The target is a bacterial Roadblock/LAMTOR2 domain-containing protein.

Target sequence: MLPDLENYLLTQGLFVLPTPAGAYYCVSAPDPTLARIMLRAMMDGESSHRLTLENLISWSQVDEEETLETLYKAQTMGWIEGFEERHAAPEEIIEQLLPKLLPKLSGSGKVILADYQGFSIYSLGFSNETAIYLSAISADIASMHERRLNILHDKLEFWTSAWALVDAAGNSQVGFWPIYIGEHRFVLVIGGVPHLNQPVLTQLIWALNKRYGNLNG

Starting minibinder sequence: SDSELPFNFIITFSGNPVKNAKTIAELYIERGKYDNAIEQLEALLKEFADKITDEERREIEEMLERTRGL

Predicted complex (target, then binder):
Amino acid sequence: MLPDLENYLLTQGLFVLPTPAGAYYCVSAPDPTLARIMLRAMMDGESSHRLTLENLISWSQVDEEETLETLYKAQTMGWIEGFEERHAAPEEIIEQLLPKLLPKLSGSGKVILADYQGFSIYSLGFSNETAIYLSAISADIASMHERRLNILHDKLEFWTSAWALVDAAGNSQVGFWPIYIGEHRFVLVIGGVPHLNQPVLTQLIWALNKRYGNLNG
Amino acid sequence: SDSELPFNFIITFSGNPVKNAKTIAELYIERGKYDNAIEQLEALLKEFADKITDEERREIEEMLERTRGL
């Protein structure tokens, strides 16, 4: 009779994807934590992958115990979920997807996706002048965050990367979410209430990963 | 549809893997997903072959037989 053993057991018959929170964690900083490596691999290719030990070890490149511990911790954080059916990656090119996806991330339909230089790739709900200013500010905020990482992470223990201007009631007026994919940094700018905890965020990040995540170019 | 609902328990850590596998298999059976239930029970037998008792193995094999007949 074996003693009371504590062992990991994978649920069979599932395909795996990051949750919206896991997808954002994956791209919220360039630091390649083991969890980020595994979550990124789930959004690689044209369809979701089966949840198998073989796939997990192929992604993590470490032994079974460390792989399963990391997966379990990521599940505890709410970063992964399983599906009985295979899900396809967004098939449209990014230029067609952004107008469909980005507006859903704002409760007021006010959104910008800005590049690392502070130019708008897509904007909706802001005047042209406001979008220019907010896009430029987004680059300044992301650069300031990067310059202060040793203080923010090491001394203050802040592990998030988004910034917002809030009013006295605590309502967000505008927020800035950096997104790191490959060698690219974007900033998602959202006016008013963000709606990030939903499948559209995962779809956006997956599409960006397909377009910009290839390091051989 | 049921196939679009996410599972937030894709991995479990427990001192009783036989009970966990049976519970997951029963959930699949209730949903009519008999192939998934069979996969779950077969994975238990494969992964824990040297860690379960003969009685536990027999219980799982009996459950497999019943499920394969559905």

All structures and binding outcomes here are computed predictions, with no laboratory measurements behind them.

Round 1 makes the substitution P6N in a binder loop, and it is predicted to be harmless but no improvement. P6 rests against target E81 and F83. Asparagine keeps only the F83 contact, while binder E4 gains a hydrogen bond to target H87. The proline ring appears dispensable, and the starting design remains the current lead.

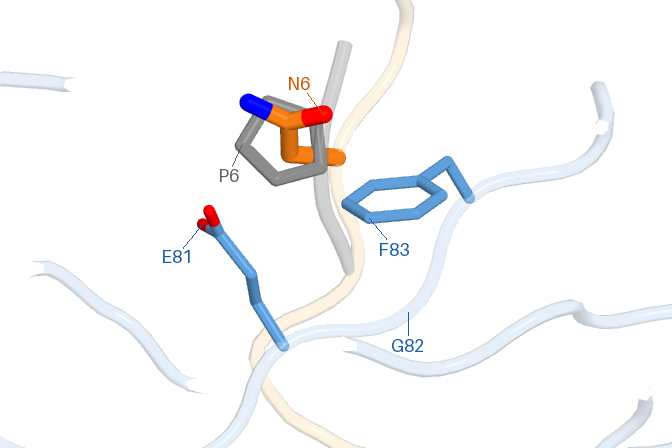
P6N beside target E81, G82 and F83, with the old side chain in gray, the new one in orange and target residues in blue. The close-ups each come from a single predicted structure, whose polar contacts are dashed; the text follows the consensus of the predictions, so the two can differ.

In round 2, I10P gives a better predicted binder and is carried forward. Binder I10, in the loop just before the strand, contacts target L14, L51, L71, I80 and E81, and its backbone hydrogen bonds to Q75. Proline keeps the backbone pairing with target T11 and lies against Q75, I80 and E81. Since hydrophobic contact is lost, the gain may come from the ring holding the backbone in a shape suited to pairing.

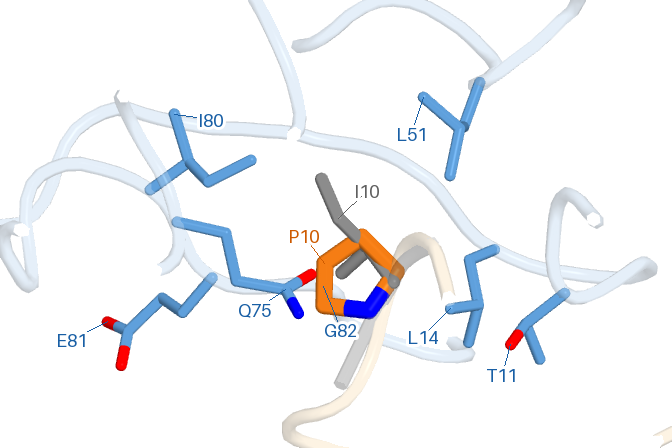
I10P among target T11, L14, L51, Q75, I80 and E81.

Round 3 tests F7K, which is predicted to be severely damaging. In the current lead, loop residue F7 lies against target E84; with lysine, the binder cannot be placed reliably on the target. A positive charge near E84 might seem favorable, but in this background it apparently fails to replace what the aromatic ring supplies. F7 stays.

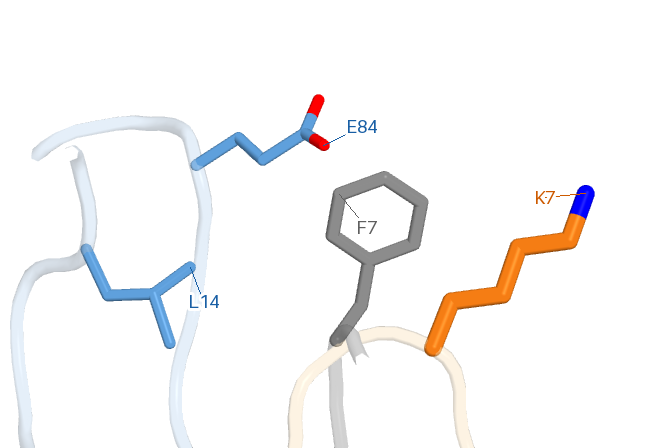
F7K near target L14 and E84.

With I11T in round 4, the design is far less likely to bind, by the model. I11 projects from the binder strand into a largely hydrophobic patch formed by target Y8, L10, L68, L71, Y72 and Q75. Threonine is similarly branched but smaller and polar, so it probably covers this patch poorly. No dependable bound structure emerges, and the substitution is dropped.

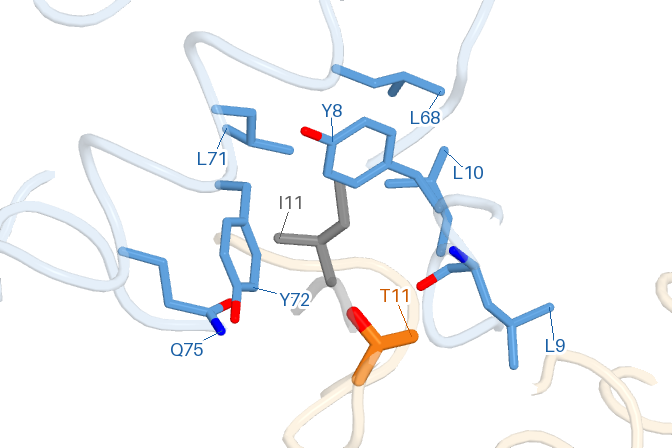
I11T, overlaid on the earlier pose, with target Y8, L10, L68, L71, Y72 and Q75.

Round 5 introduces F48Q and yields a much poorer predicted binder. F48, in a binder loop, touches only target N7, and the variant's position on the target is uncertain. That contact hardly explains so large a loss; the ring may also support the binder's own fold. The current lead is unchanged.

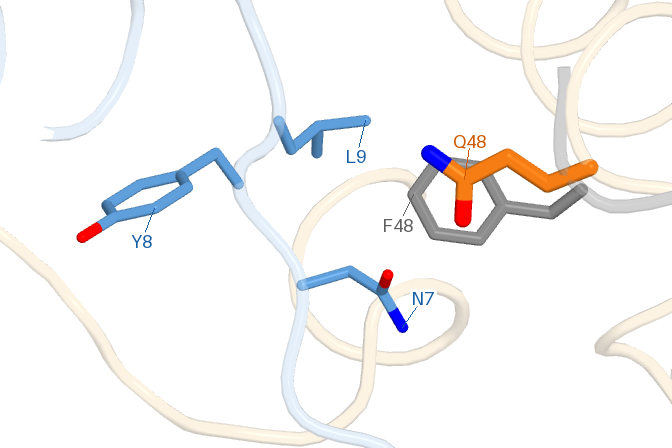
F48Q, overlaid on the earlier pose, near target N7, Y8 and L9.

R31P, in round 6, is predicted to be very harmful and is not kept. R31 reaches from the binder's first helix to form a salt bridge with target E84. Proline removes the charge and also tends to disrupt helices. With no reliable complex for the variant, these possible causes cannot be separated here.

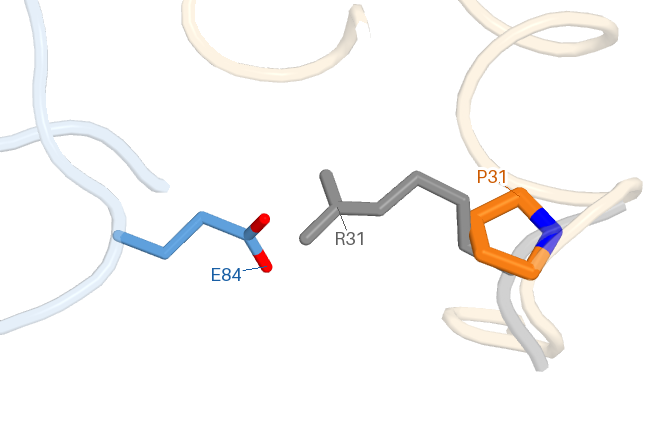
R31P, overlaid on the earlier pose, opposite target E84.

Round 7 makes F13K, which is predicted to be advantageous and joins the current lead. On the binder strand, F13 contacts target E6, N7, Y8 and Y72, and lysine keeps all but N7. Its long carbon chain can still lie along the tyrosines, while its charge plausibly suits the acidic E6. Nearby, binder P10 trades target Q75 for L51, and binder F9 and P17 pick up target Q75 and N7, respectively. Binder Y28 loses contact with target T11.

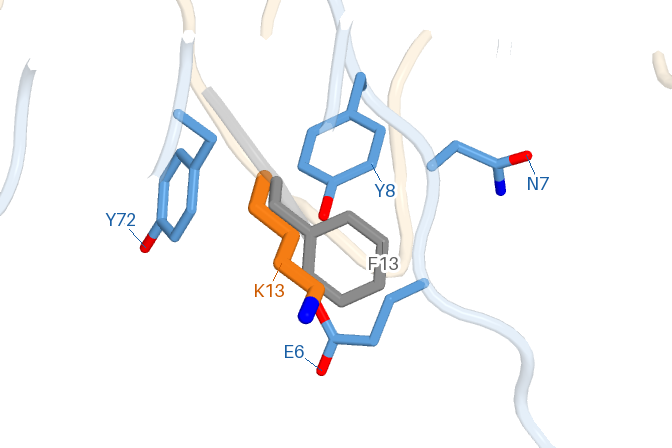
F13K with target E6, N7, Y8 and Y72.

In round 8, I11Y produces a far poorer predicted binder and is discarded. Isoleucine fits against target L10, L68, L71 and their neighbors, whereas the tyrosine variant has no well-defined binding mode. The ring is probably too bulky, or its hydroxyl too polar, for this site. Together with I11T, this suggests a narrow tolerance.

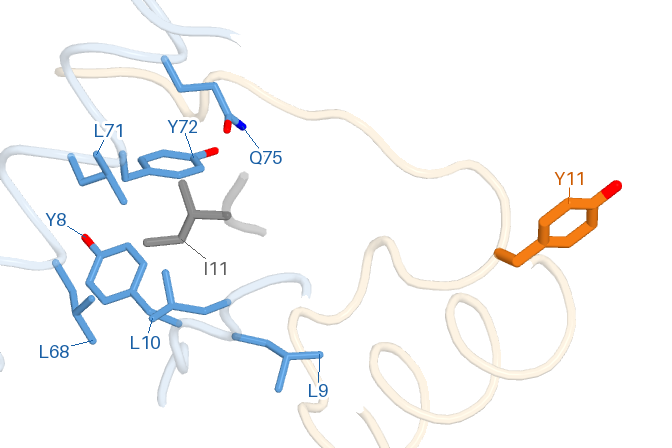
I11Y, overlaid on the earlier pose, with target Y8, L10, L68, L71, Y72 and Q75.

Round 9 tests F9L, which is predicted to be tolerated, with no real change. Either residue at this binder loop position touches target Q75 and makes a backbone hydrogen bond to target T11. Neither interaction seems to need an aromatic ring. The current lead keeps F9.

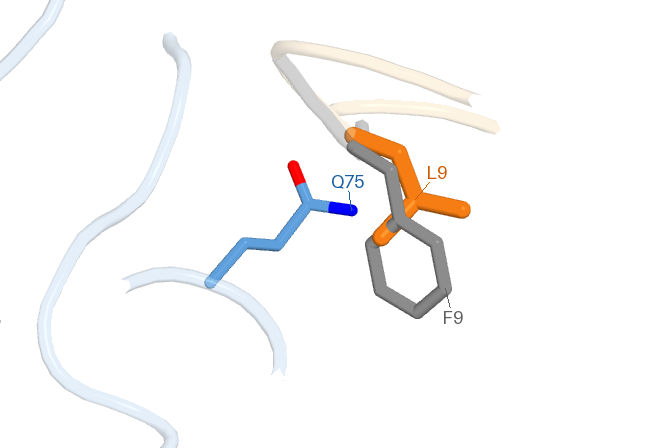
F9L beside target Q75.

Round 10 combines I11L with E47R, and the result is less likely to bind, by the model. Binder L11 still reaches the hydrophobic patch and keeps its backbone hydrogen bond to target Q75, but no longer packs against that residue. In the binder's second helix, R47 replaces a like-charge approach to target E64 with a salt bridge and hydrogen bonds to the target Y8 backbone. Contacts also shift around binder P10, N20 and A21. Leucine is the likelier liability, though this round alone cannot show it, and the pair is not kept.

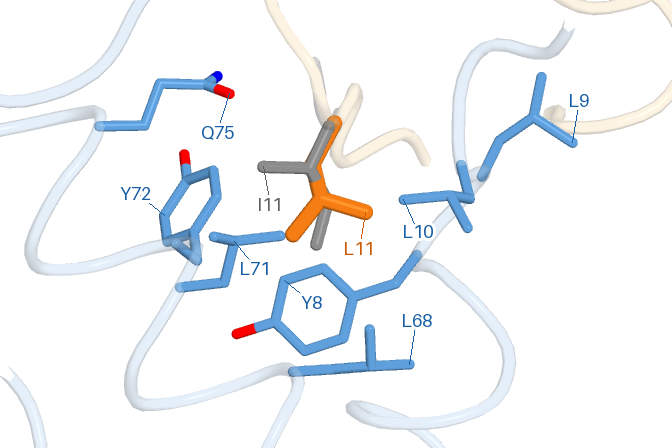
I11L among target Y8, L10, L68, L71, Y72 and Q75.

K13F and E47D together, in round 11, are predicted to be harmful. The restored binder F13 touches target N7, Y8 and Y72 but lacks lysine's contact with E6. Binder D47 stays negative and makes no lasting target contact. The loss agrees with round 7, although aspartate may contribute, and neither substitution is retained.

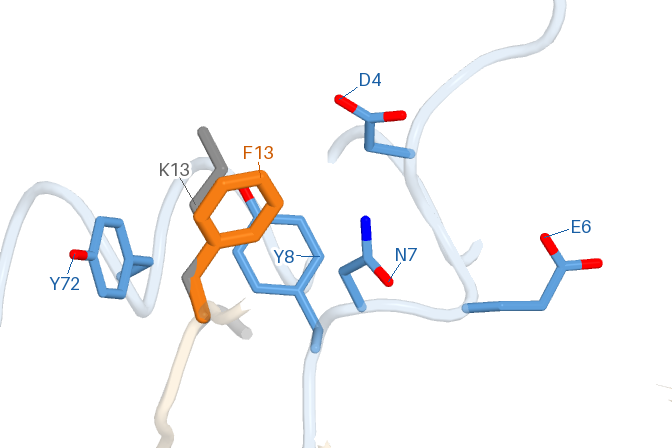
K13F with target D4, E6, N7, Y8 and Y72.

Round 12 makes E47R alone, giving a better predicted binder that becomes the current lead. Binder E47 puts a negative charge close to target E64. Arginine instead lies against E64, forms a salt bridge with it and reaches the backbone of target Y8 with a hydrogen bond. Turning repulsion into attraction probably explains the gain. The result also points to I11L as the cause of the loss in round 10.

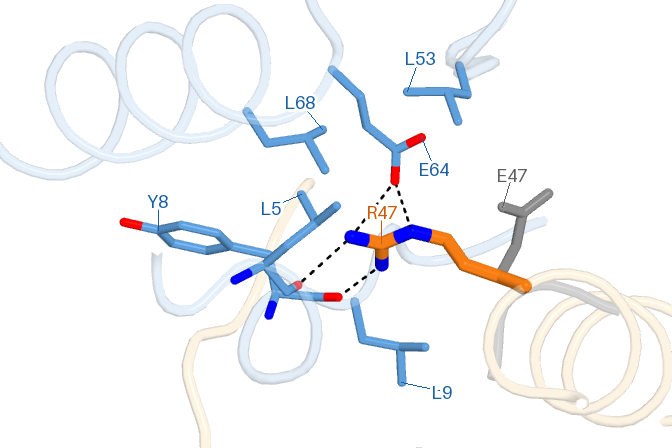
E47R near target Y8, L9, E64 and L68.

In round 13, F7H is predicted to be neutral. Binder F7 by now only grazes target L14 and E84, and histidine makes similarly faint contact with these and T11. A more polar ring seems to serve equally well at this peripheral position. The current lead stays as it is.

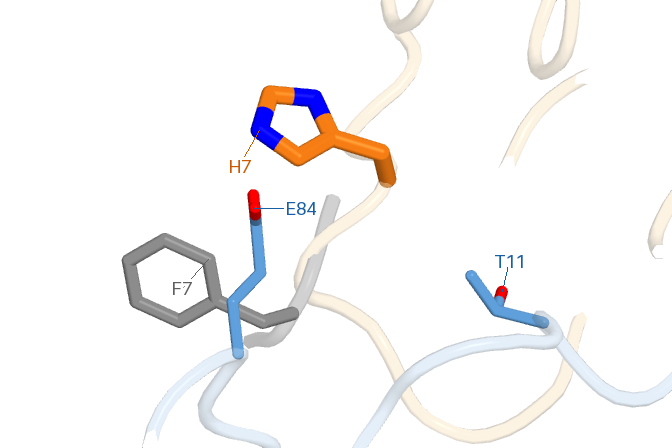
F7H near target T11 and E84, with the earlier binder overlaid on the new pose.

Round 14 tests R31A, and the variant is much less likely to bind, by the model. Alanine loses the salt bridge to target E84 and makes no steady contact in its place, while binder Q40 loses its packing against target T11. Because alanine suits helices, backbone disruption is an unlikely cause. Loss of the arginine side chain fits both this result and R31P, and R31 is retained.

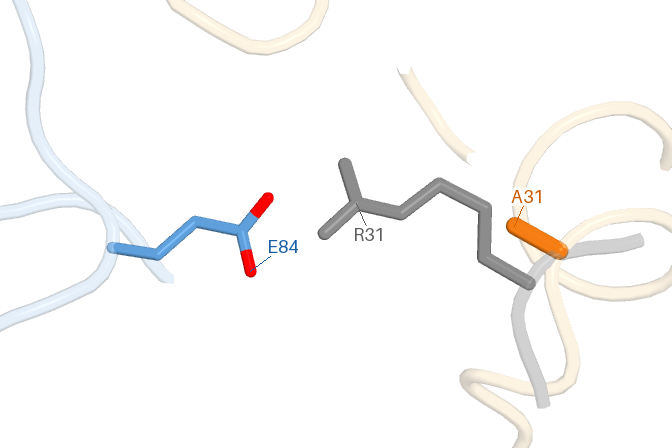
R31A opposite target E84.

Round 15 pairs I11L with Q40Y, a combination predicted to be highly damaging. Q40, in the binder's second helix, hydrogen bonds to the backbones of target L10 and Q12 and lies against T11 and Q12. Tyrosine is unlikely to reproduce that geometry, and I11L already appears unfavorable in the hydrophobic patch. The variant has no trustworthy bound structure, so the share due to Q40Y is unresolved. Both are dropped.

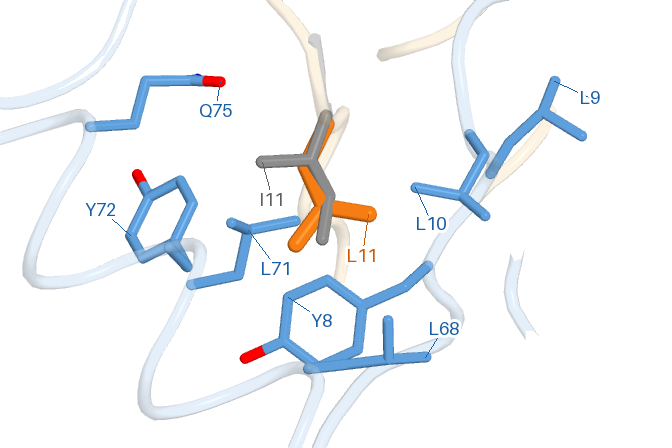
I11L with target Y8, L10, L68, L71, Y72 and Q75.

A21L and R47N, in round 16, make a far poorer predicted binder and are set aside. Asparagine lacks the charge and reach that binder R47 uses at target E64 and Y8. A21, in the binder's first helix, only brushes target L9, and leucine could crowd that spot. The complex is too uncertain to show which matters more.

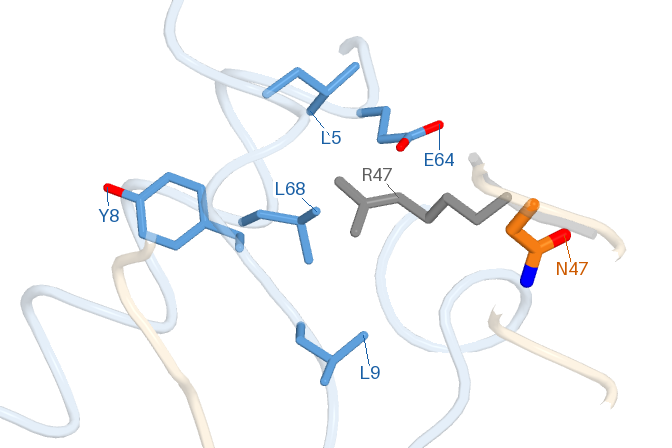
R47N, overlaid on the earlier pose, near target Y8, L9, E64 and L68.

Round 17 introduces N20A, which is predicted to be helpful and is carried forward. N20, in the binder's first helix, sits against target L9, whereas alanine scarcely reaches it. The contacts do not explain the gain. Alanine may stabilize the helix, or avoid placing a polar amide beside a leucine.

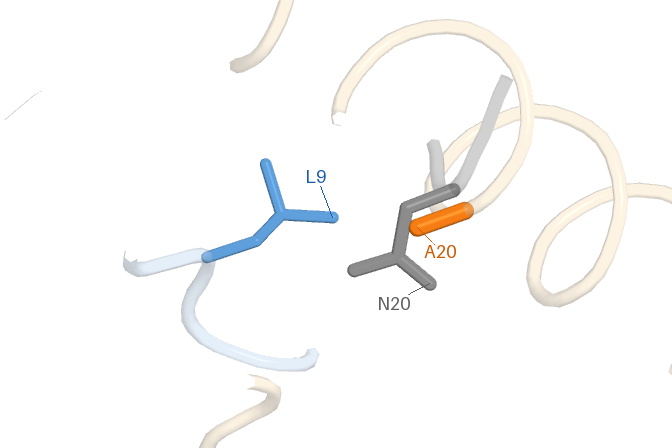
N20A beside target L9.

Round 18 combines F7K with Y28W; the design is more likely to bind, by the model, and becomes the current lead. Y28, in the binder's first helix, touches target T11 and hydrogen bonds to the Q12 backbone. Tryptophan keeps both interactions and spreads across target Q12, G13, L14 and E84. Binder K7 gives up phenylalanine's contact with target T11 and only skims L14 and G82. Binder I24 gains target T11, and binder P10 loses target Q75. The larger ring plausibly drives the gain and may make F7 dispensable, unlike in round 3. However, Y28W is not tested alone, and other positions have changed since that round.

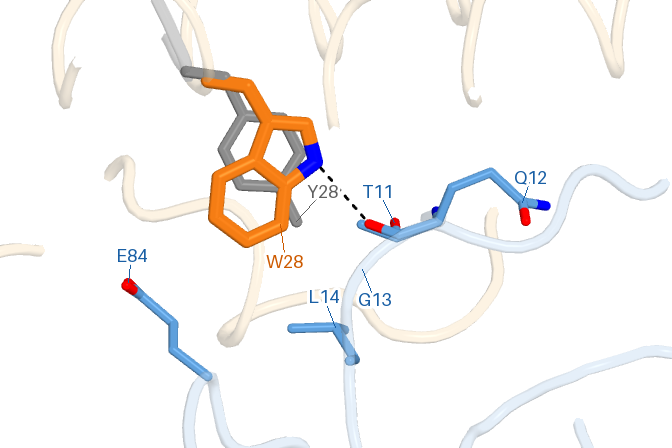
Y28W with target T11, Q12, G13, L14 and E84.

The best design overall carries F7K, I10P, F13K, N20A, Y28W and E47R, and is a far better predicted binder than the start.

Final sequence: SDSELPKNFPITKSGNPVKAAKTIAELWIERGKYDNAIEQLEALLKRFADKITDEERREIEEMLERTRGL

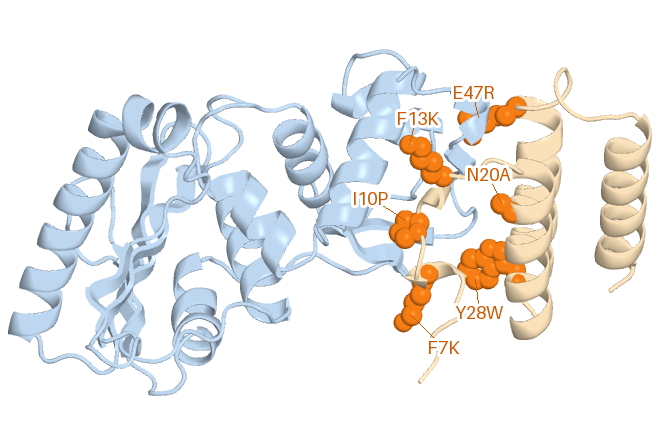
The final complex, with the target in pale blue, the binder in pale orange and side chains that differ from the start as orange spheres.

The predictions favor a binder that pairs its backbone with the target's N7 to T11 segment, here through binder P10, T12 and S14, with proline preferred over isoleucine at position 10. Binder position 11 needs isoleucine against target Y8, L10, L68, L71 and Y72; threonine, tyrosine and even leucine fare worse. Positive side chains are favored near the target's acidic residues: binder K13 by target E6, binder R31 at target E84 and binder R47 at target E64.

On the binder helices, the predictions favor alanine at position 20. They also support tryptophan at 28 and glutamine at 40 against the target loop around Q12, though that evidence comes from paired substitutions. Binder positions 6 and 9 accept the changes tried, while position 7 accepts histidine but takes lysine only in the later design containing W28. The changes to avoid, by the model, are reshaping binder I11, removing R31, replacing F48 with glutamine and placing a negative charge beside target E64.